# Reading a minibinder's interface with a CobE/GbiG domain

The starting design was a 91-residue helical minibinder, modeled against a CobE/GbiG C-terminal domain-containing protein from Pseudomonadota.

Target: MSLGSRRVALGLGCDRGTPEATIAQAVQEALAAAGLAPEQVAAGASITLKADEVGLLAFAERFGLTLTFYPPEVLATVPVPNPSETVRKYTGTPSVSEAAALLAAGTDMSRLLIEKHKLRGPDGRNATVSIALLP

Starting design: SSEEEERMRQELIRRLGEAIEKAKRLYEEIKAKGDSKKVRELAEALKNLIANMEEQREGIKADPPFHDEDYDQAIIMFAALELLEKEVEAQ

Co-folded model of the target and the binder:
């Protein structure tokens, strides 16, 4: 048995046309923020609306990651915490990256290690990463 | 492409406005169905969804560059509204 490396799932969101490089950098930053190595990533997911995104597919291929794409109706079923007084975009409706990460990990909000890491590339296009711990 | 993106942004703003109005009508409808635990939960979910859609709509209006992530988020909220509508109808 390896030294018990914890395994995680990535939830990925992006603007259309976001380059692979932006997605890869966002993932690298999110993993670093969580103290995780790339080898600990076991699964990835996004929304079906992005299933044809070349940058996302290229990232997955290079990273050696199988991506699952969930339809909006499925993502909408994932509960998120109620907001604090400082309003958060998590109120009652999950983001693509949050919901996708939780579904891919088969877990709940208590194991969301990175809620939402966002990176804007030099072309102004965004990539968003959430990280959920596998059971 | 900039003109197309602006059209998409304006359409999303319009669709959010329509969804907000529908959610408000459903909120009043569920509130009229009593005070059971399920009714209260649905009312609270609709109230939160309305607030989220209003916030997103205002954010999109204030930030003219169209971002497809805003579209994706709105689509999830529209799907959530459909799910809540079915639950309201079942009460």
């Amino acid at each position: 048995m390896s030294l018990g490396s914890r395994r995680v799932a990535l939830g990925l969101g992006c603007d259309r046309g976001t380059p692979e490089a932006t997605i890869a950098q966002a993932v690298q930053e999110a993993l670093a923020a969580a103290g995780l190595a790339p080898e600990q990533v076991a699964a990835g997911a996004s929304i079906t609306l992005k299933a044809d995104e070349v940058g996302l597919l290229a990232f997955a291929e290079r990273f050696g990651l199988t991506l699952t794409f969930y339809p909006p109706e499925v993502l909408a079923t994932v509960p998120v915490p109620n907001p604090s007084e400082t309003v958060r975009k998590y109120t009652g409706t999950p983001s693509v990256s949050e919901a996708a990460a939780l579904l891919a990990a088969g877990t709940d909000m208590s194991r969301l290690l990175i809620e939402k890491h966002k990176l804007r590339g030099p072309d102004g296009r965004n990539a968003t990463v959430s990280i959920a711990l596998l059971p | 492409s900039s003109e197309e993106e602006e059209r998409m942004r304006q359409e999303l703003i319009r669709r959010l406005g329509e969804a907000i109005e529908k959610a408000k009508r459903l909120y009043e409808e569920i509130k009229a169905k009593g005070d059971s635990k399920k009714v209260r939960e649905l009312a609270e979910a609709l109230k939160n969804l309305i607030a989220n859609m209003e916030e997103q709509r205002e954010g999109i209006k204030a930030d003219p560059p169209f971002h497809d992530e805003d579209y994706d988020q709105a689509i999830i909220m529209f799907a959530a509204l459909e799910l809540l509508e079915k639950e309201v109808e079942a009460q």

The binder's third helix made most of the contacts, running from the target's Asp15 loop past target Ile47 and Lys50 to the helix bearing target Pro72 and Ala76. The binder's second helix rested against target Thr91. However plausible, the structures and binding effects described here were all computed, never measured.

## Helix 3 and its neighbors

The first variant was E69Q+I76P. Binder Glu69 had touched target Cys14, Asp15 and Thr128, while Ile76 lay against a patch including target Ile47, Leu75 and Val96. When the pair was modeled, the complex was greatly destabilized, and the starting sequence remained the working design. Gln69 kept similar contacts, but Pro76 lost Ile47 and Val96, and the binder shifted. Proline, which cannot donate a backbone hydrogen bond, probably disturbed the helix.

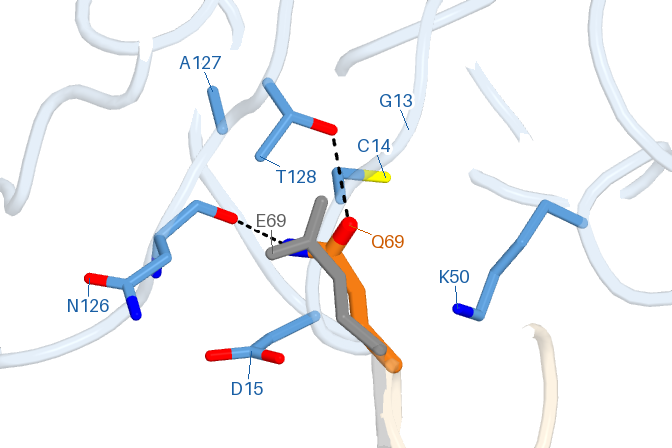
E69Q near target Cys14, Asp15 and Thr128, with the old side chain gray, the new one orange and target residues blue. Each close-up shows one of several predicted models, with close polar atoms joined by dashes; some don't hold up in repeat predictions, and the text doesn't count them.

In L49M+A80N, binder Leu49 had only grazed target Thr93, and Ala80 target Ala76. The variant showed reduced predicted binding and was dropped. Met49 found no lasting partner, while Asn80 hydrogen-bonded to target Gly92 and Thr93. Those bonds may not have repaid the cost of shedding water.

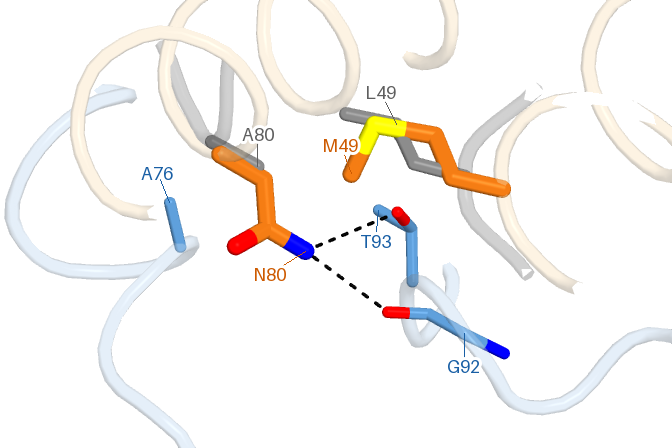
A80N and L49M with target Ala76, Gly92 and Thr93.

E69R+L83M replaced binder Glu69, beside target Asp15, and Leu83, which brushed target Glu73. Predicted binding worsened, and the pair was discarded. Met83 rested on Glu73, but Arg69 left the glutamate's site and approached target Lys118. The binder shifted and lost other bonds to Asp15, plausibly through arginine's bulk and charge repulsion.

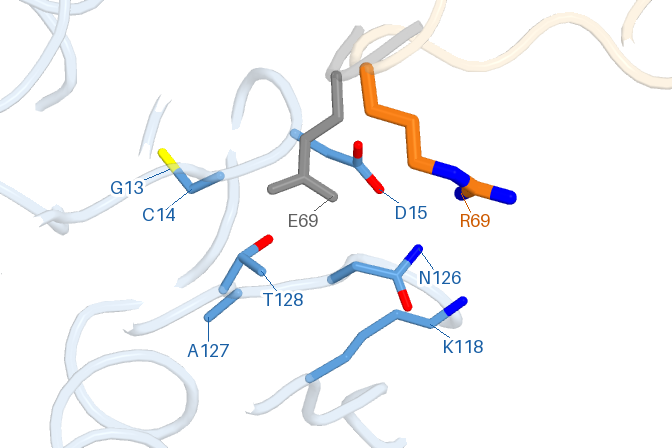
E69R with target Asp15, Lys118 and Thr128.

N52Q+D68S changed binder Asn52, which touched target Thr91, and Asp68, which held target Asp15 and Arg16. When it was modeled, the complex was stabilized, and this became the working design. The longer Gln52 reached the backbone of target Thr93. Ser68 kept the loop's hydrogen bonds, added one to target Lys50 and removed a negative charge near Asp15. Either mutation could have been responsible.

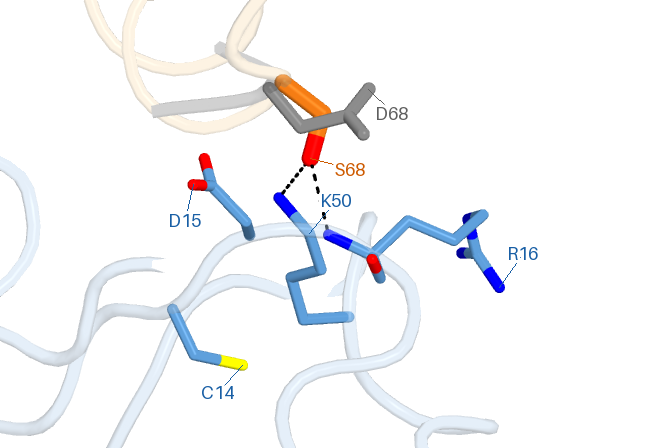
D68S with target Asp15, Arg16 and Lys50.

## Around the target's Asp15 loop

S68D+E69D altered binder Ser68, bonded to target Lys50, and Glu69, which reached target Gly13, Cys14 and Thr128. The variant showed greatly reduced predicted binding and was set aside. Asp68 lacked the Lys50 bond, and Asp69 kept only its backbone bond to target Asp15. Aspartate was probably too short to fill the glutamate's site.

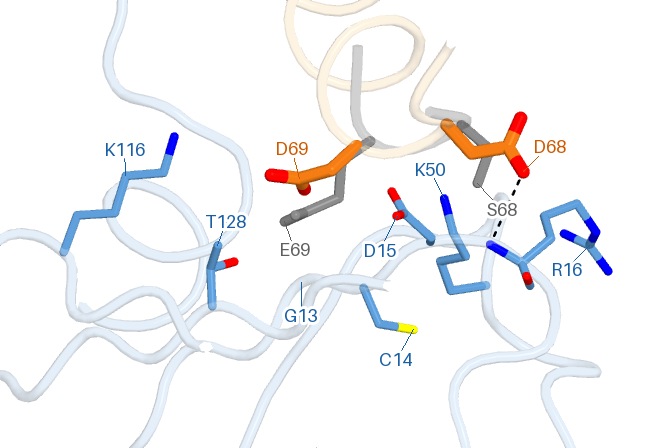
E69D and S68D with target Cys14, Asp15, Lys50 and Thr128.

A45S+A79M concerned two binder alanines, Ala45 barely reaching target Thr91 and Ala79 skimming target Pro72 and Glu73. Predicted binding held, and neither mutation was adopted. Ser45 made no stable contact, while Met79 settled on Pro72 and Glu73, apparently with little to gain.

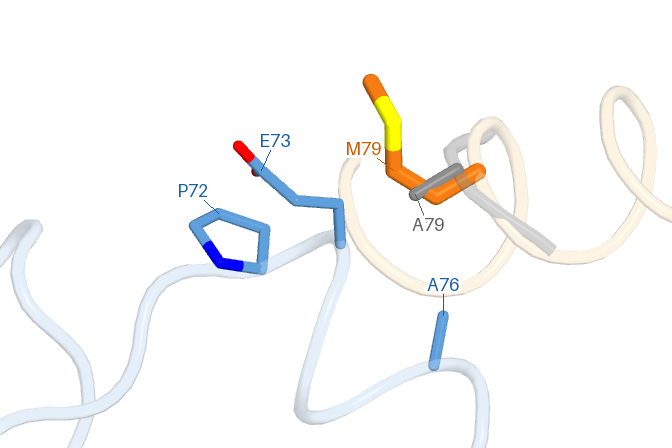
A79M with target Pro72, Glu73 and Ala76.

S68M+E69D returned to binder Ser68 and Glu69, both hydrogen-bonded to the target's Asp15 loop. When it was modeled, the complex was destabilized, so the working design stood. Met68 merely touched Asp15, Asp69 turned to a salt bridge with target Lys116, and binder His67 let go of Asp15. The new ion pair seemed a poor exchange for the loop's hydrogen bonds.

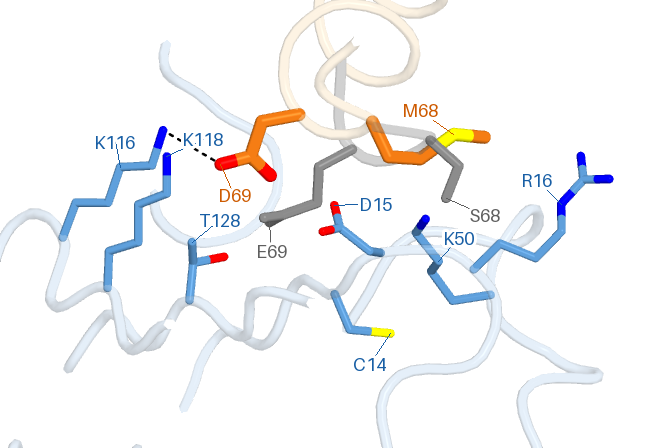
E69D and S68M with target Asp15, Arg16 and Lys116.

In A45E+E69Q, binder Ala45 had scarcely touched target Thr91, and Glu69 had bonded to target Thr128. The variant showed essentially unchanged predicted binding and was not kept. Glu45 had no steady partner. Gln69 retained the contacts with target Gly13, Cys14 and Thr128 and bonded to the backbone of target Asn126. Charge therefore looked dispensable here, pointing to proline as the first variant's problem.

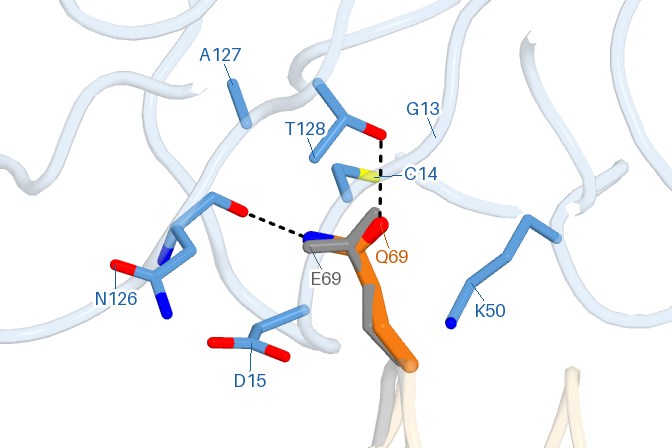
E69Q with target Gly13, Cys14, Asn126 and Thr128.

## The middle of helix 3

F66Y+I76V changed binder Phe66, which had no regular target contact, and Ile76, which touched target Ile47, Pro72, Leu75, Ala76 and Val96. Predicted binding improved, and both mutations entered the working design. Tyr66 still had no steady partner, and Val76 kept only Pro72, Leu75 and Ala76. The contacts did not explain the gain, although a smaller side chain might have let the helix settle more comfortably.

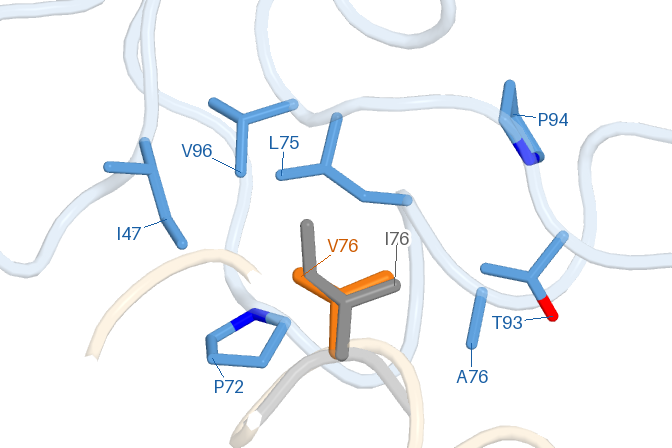
I76V with target Ile47, Pro72, Leu75, Ala76 and Val96.

E44N+I75L replaced binder Glu44, just reaching target Asn82, and Ile75, lying on target Leu49 and Pro72. When it was modeled, the complex was essentially unaffected, and the pair was left behind. Asn44 brushed target Val87, while Leu75 kept both of isoleucine's partners, as might be expected of an isomer.

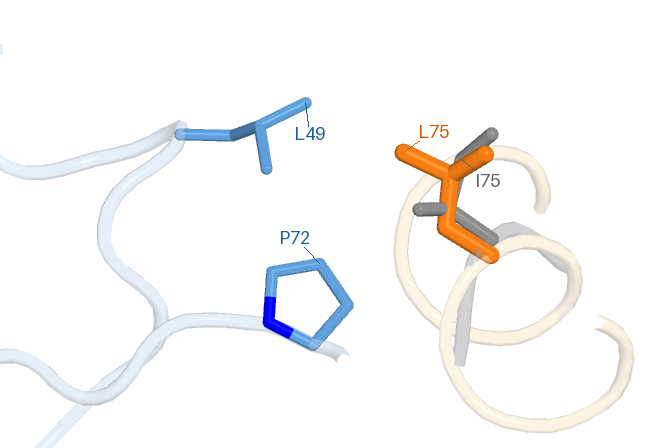
I75L with target Leu49 and Pro72.

In Y71F+I75K, both original binder residues had leaned on target Leu49, with Ile75 also touching target Pro72. The variant showed about the same predicted binding and was not adopted. Phe71 and Lys75 preserved those contacts. The tyrosine hydroxyl seemed unnecessary, and lysine's hydrocarbon stem could presumably stand in for isoleucine.

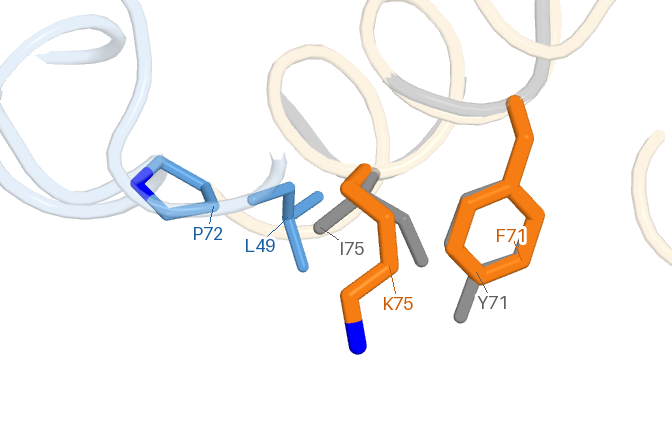
I75K and Y71F with target Leu49 and Pro72.

D72A+Q73F replaced binder Asp72, salt-bridged to target Lys50, and Gln73, hydrogen-bonded to the backbone of target Pro94 and Val96. Predicted binding worsened, and the variant was dropped. Ala72 touched only target Ile47, while Phe73 lay on target Ser95 and Val96. Nonpolar contact apparently could not replace the polar pairings, though the two losses could not be weighed separately.

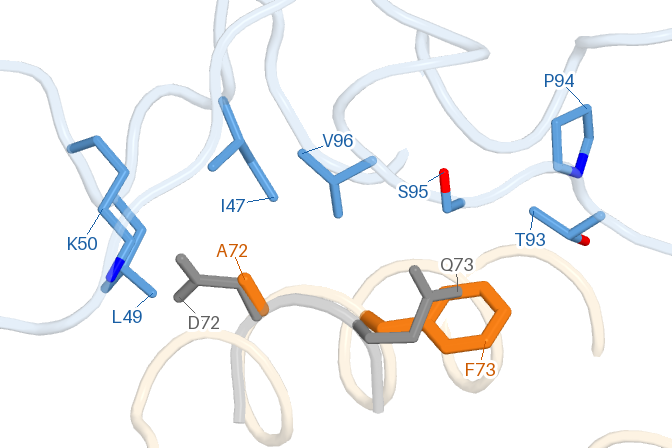
D72A and Q73F with target Ile47, Lys50, Pro94 and Val96.

## The rim and the core beside it

Y27L+P65E changed binder Tyr27 and Pro65, neither in steady contact with the target. When it was modeled, the complex was largely unaffected, and the working design stayed. Leu27 remained uninvolved, while Glu65 formed a salt bridge with target Arg120. Such pairs often add little when water competes for both charges.

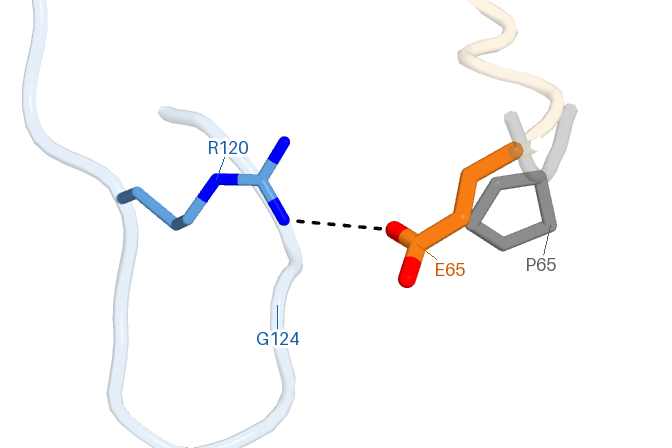
P65E with target Arg120 and Gly124.

In E41F+L84Q, binder Glu41 had grazed target Tyr90, and Leu84 had rested on it. The variant showed little change in predicted binding and was not retained. Phe41 met target Pro83, while Gln84 lost Tyr90. A gain may have offset a loss, or both contacts may have been minor.

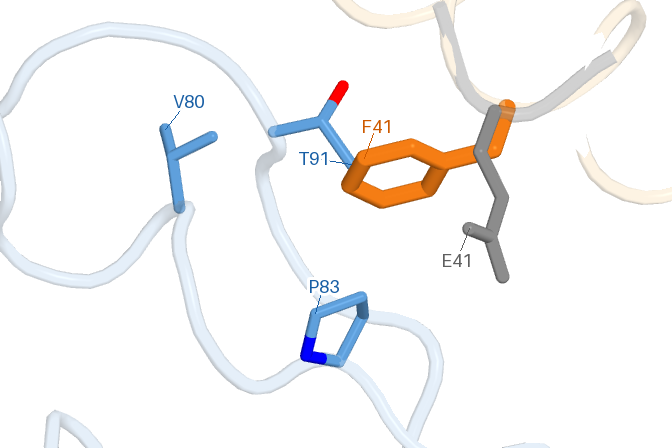
E41F with target Val80, Pro83 and Thr91.

M8K+Q73D involved binder Met8, which had no steady target partner, and Gln73, bonded to the backbone of target Pro94 and Val96. Predicted binding held, and neither mutation was carried forward. Lys8 also lacked a partner. Asp73 kept the Val96 bond and the contact with target Ser95, suggesting that the Pro94 bond was expendable.

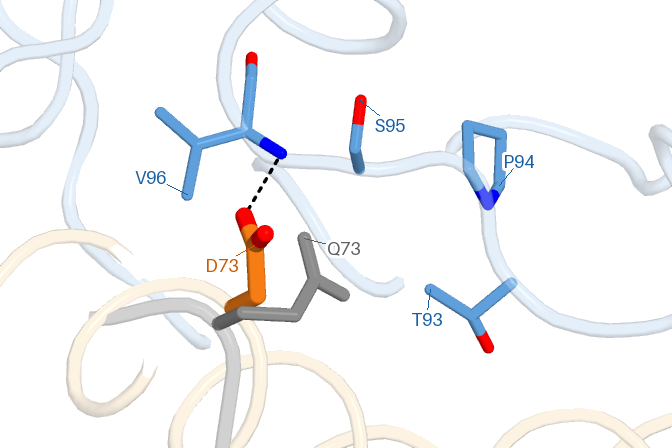
Q73D with target Pro94, Ser95 and Val96.

A80G+L84E changed binder Ala80, lightly touching target Ala76 and Thr93, and Leu84, on target Tyr90. When it was modeled, the complex was severely destabilized, and the pair was discarded. Gly80 only brushed Ala76, and Glu84 lost Tyr90. Binder Gln52 also released target Thr93, and binder Asp63 lost its salt bridge to target Arg120. Since Gln84 had lost Tyr90 without such a penalty, glycine's helix-loosening flexibility or the new charge was the likelier cause.

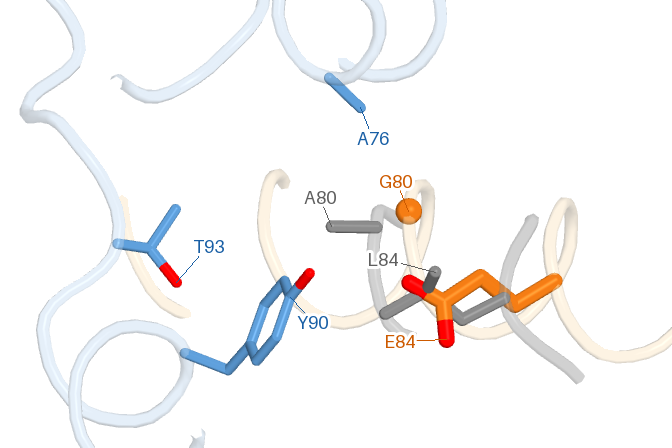
L84E and A80G with target Ala76, Tyr90 and Thr93.

In L49N+E69L, binder Leu49 had skimmed target Thr93, and Glu69 had bonded to target Thr128. The variant showed roughly unchanged predicted binding and was not adopted. Asn49 hydrogen-bonded to Thr93. Leu69 lost the Thr128 bond but fitted against target Gly13, Cys14, Asp15 and Asn126, suggesting that filling this site mattered more than polarity.

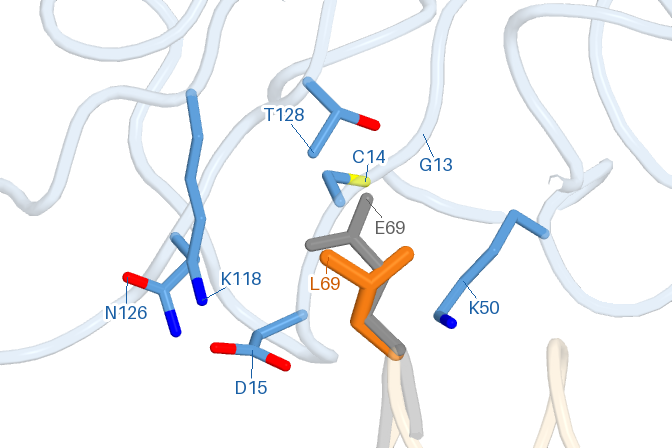
E69L with target Gly13, Cys14, Asp15 and Asn126.

## The whole interface

The best design carried N52Q+F66Y+D68S+I76V. Its predicted binding was far better than that of the start, and its interface was modeled with confidence.

Best design: SSEEEERMRQELIRRLGEAIEKAKRLYEEIKAKGDSKKVRELAEALKNLIAQMEEQREGIKADPPYHSEDYDQAIVMFAALELLEKEVEAQ

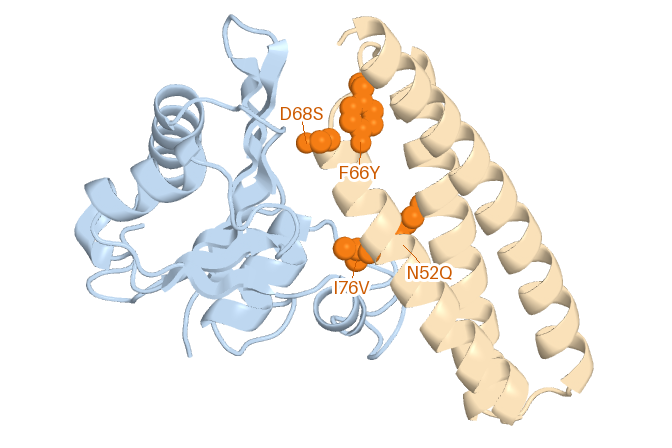
The final complex, with the target pale blue, the binder pale orange and side chains that differ from the start as orange spheres.

Because mutations came in pairs, the preferences at single positions remain inferences. At the target's Asp15 loop, the predictions favor keeping the hydrogen bonds from binder His67 and a small polar residue, serine, at 68. Binder position 69 needs to fill the site by target Gly13 and Cys14, as glutamate, glutamine and leucine did.

Further along the binder, the predictions favor aspartate at 72 facing target Lys50, a polar residue at 73 to bond with the target backbone, and compact, nonpolar valine at 76. Glutamine at 52 reaches target Thr93, and alanine appears to suit 80. Positions 71 and 75 cover target Leu49 and accept other side chains with enough hydrocarbon, while added rim contacts offer little predicted gain.

The predictions argue against aspartate or methionine at binder position 68, aspartate or arginine at 69, and making both 72 and 73 nonpolar. They also caution against proline or glycine within helix 3, and against a negative charge at 84.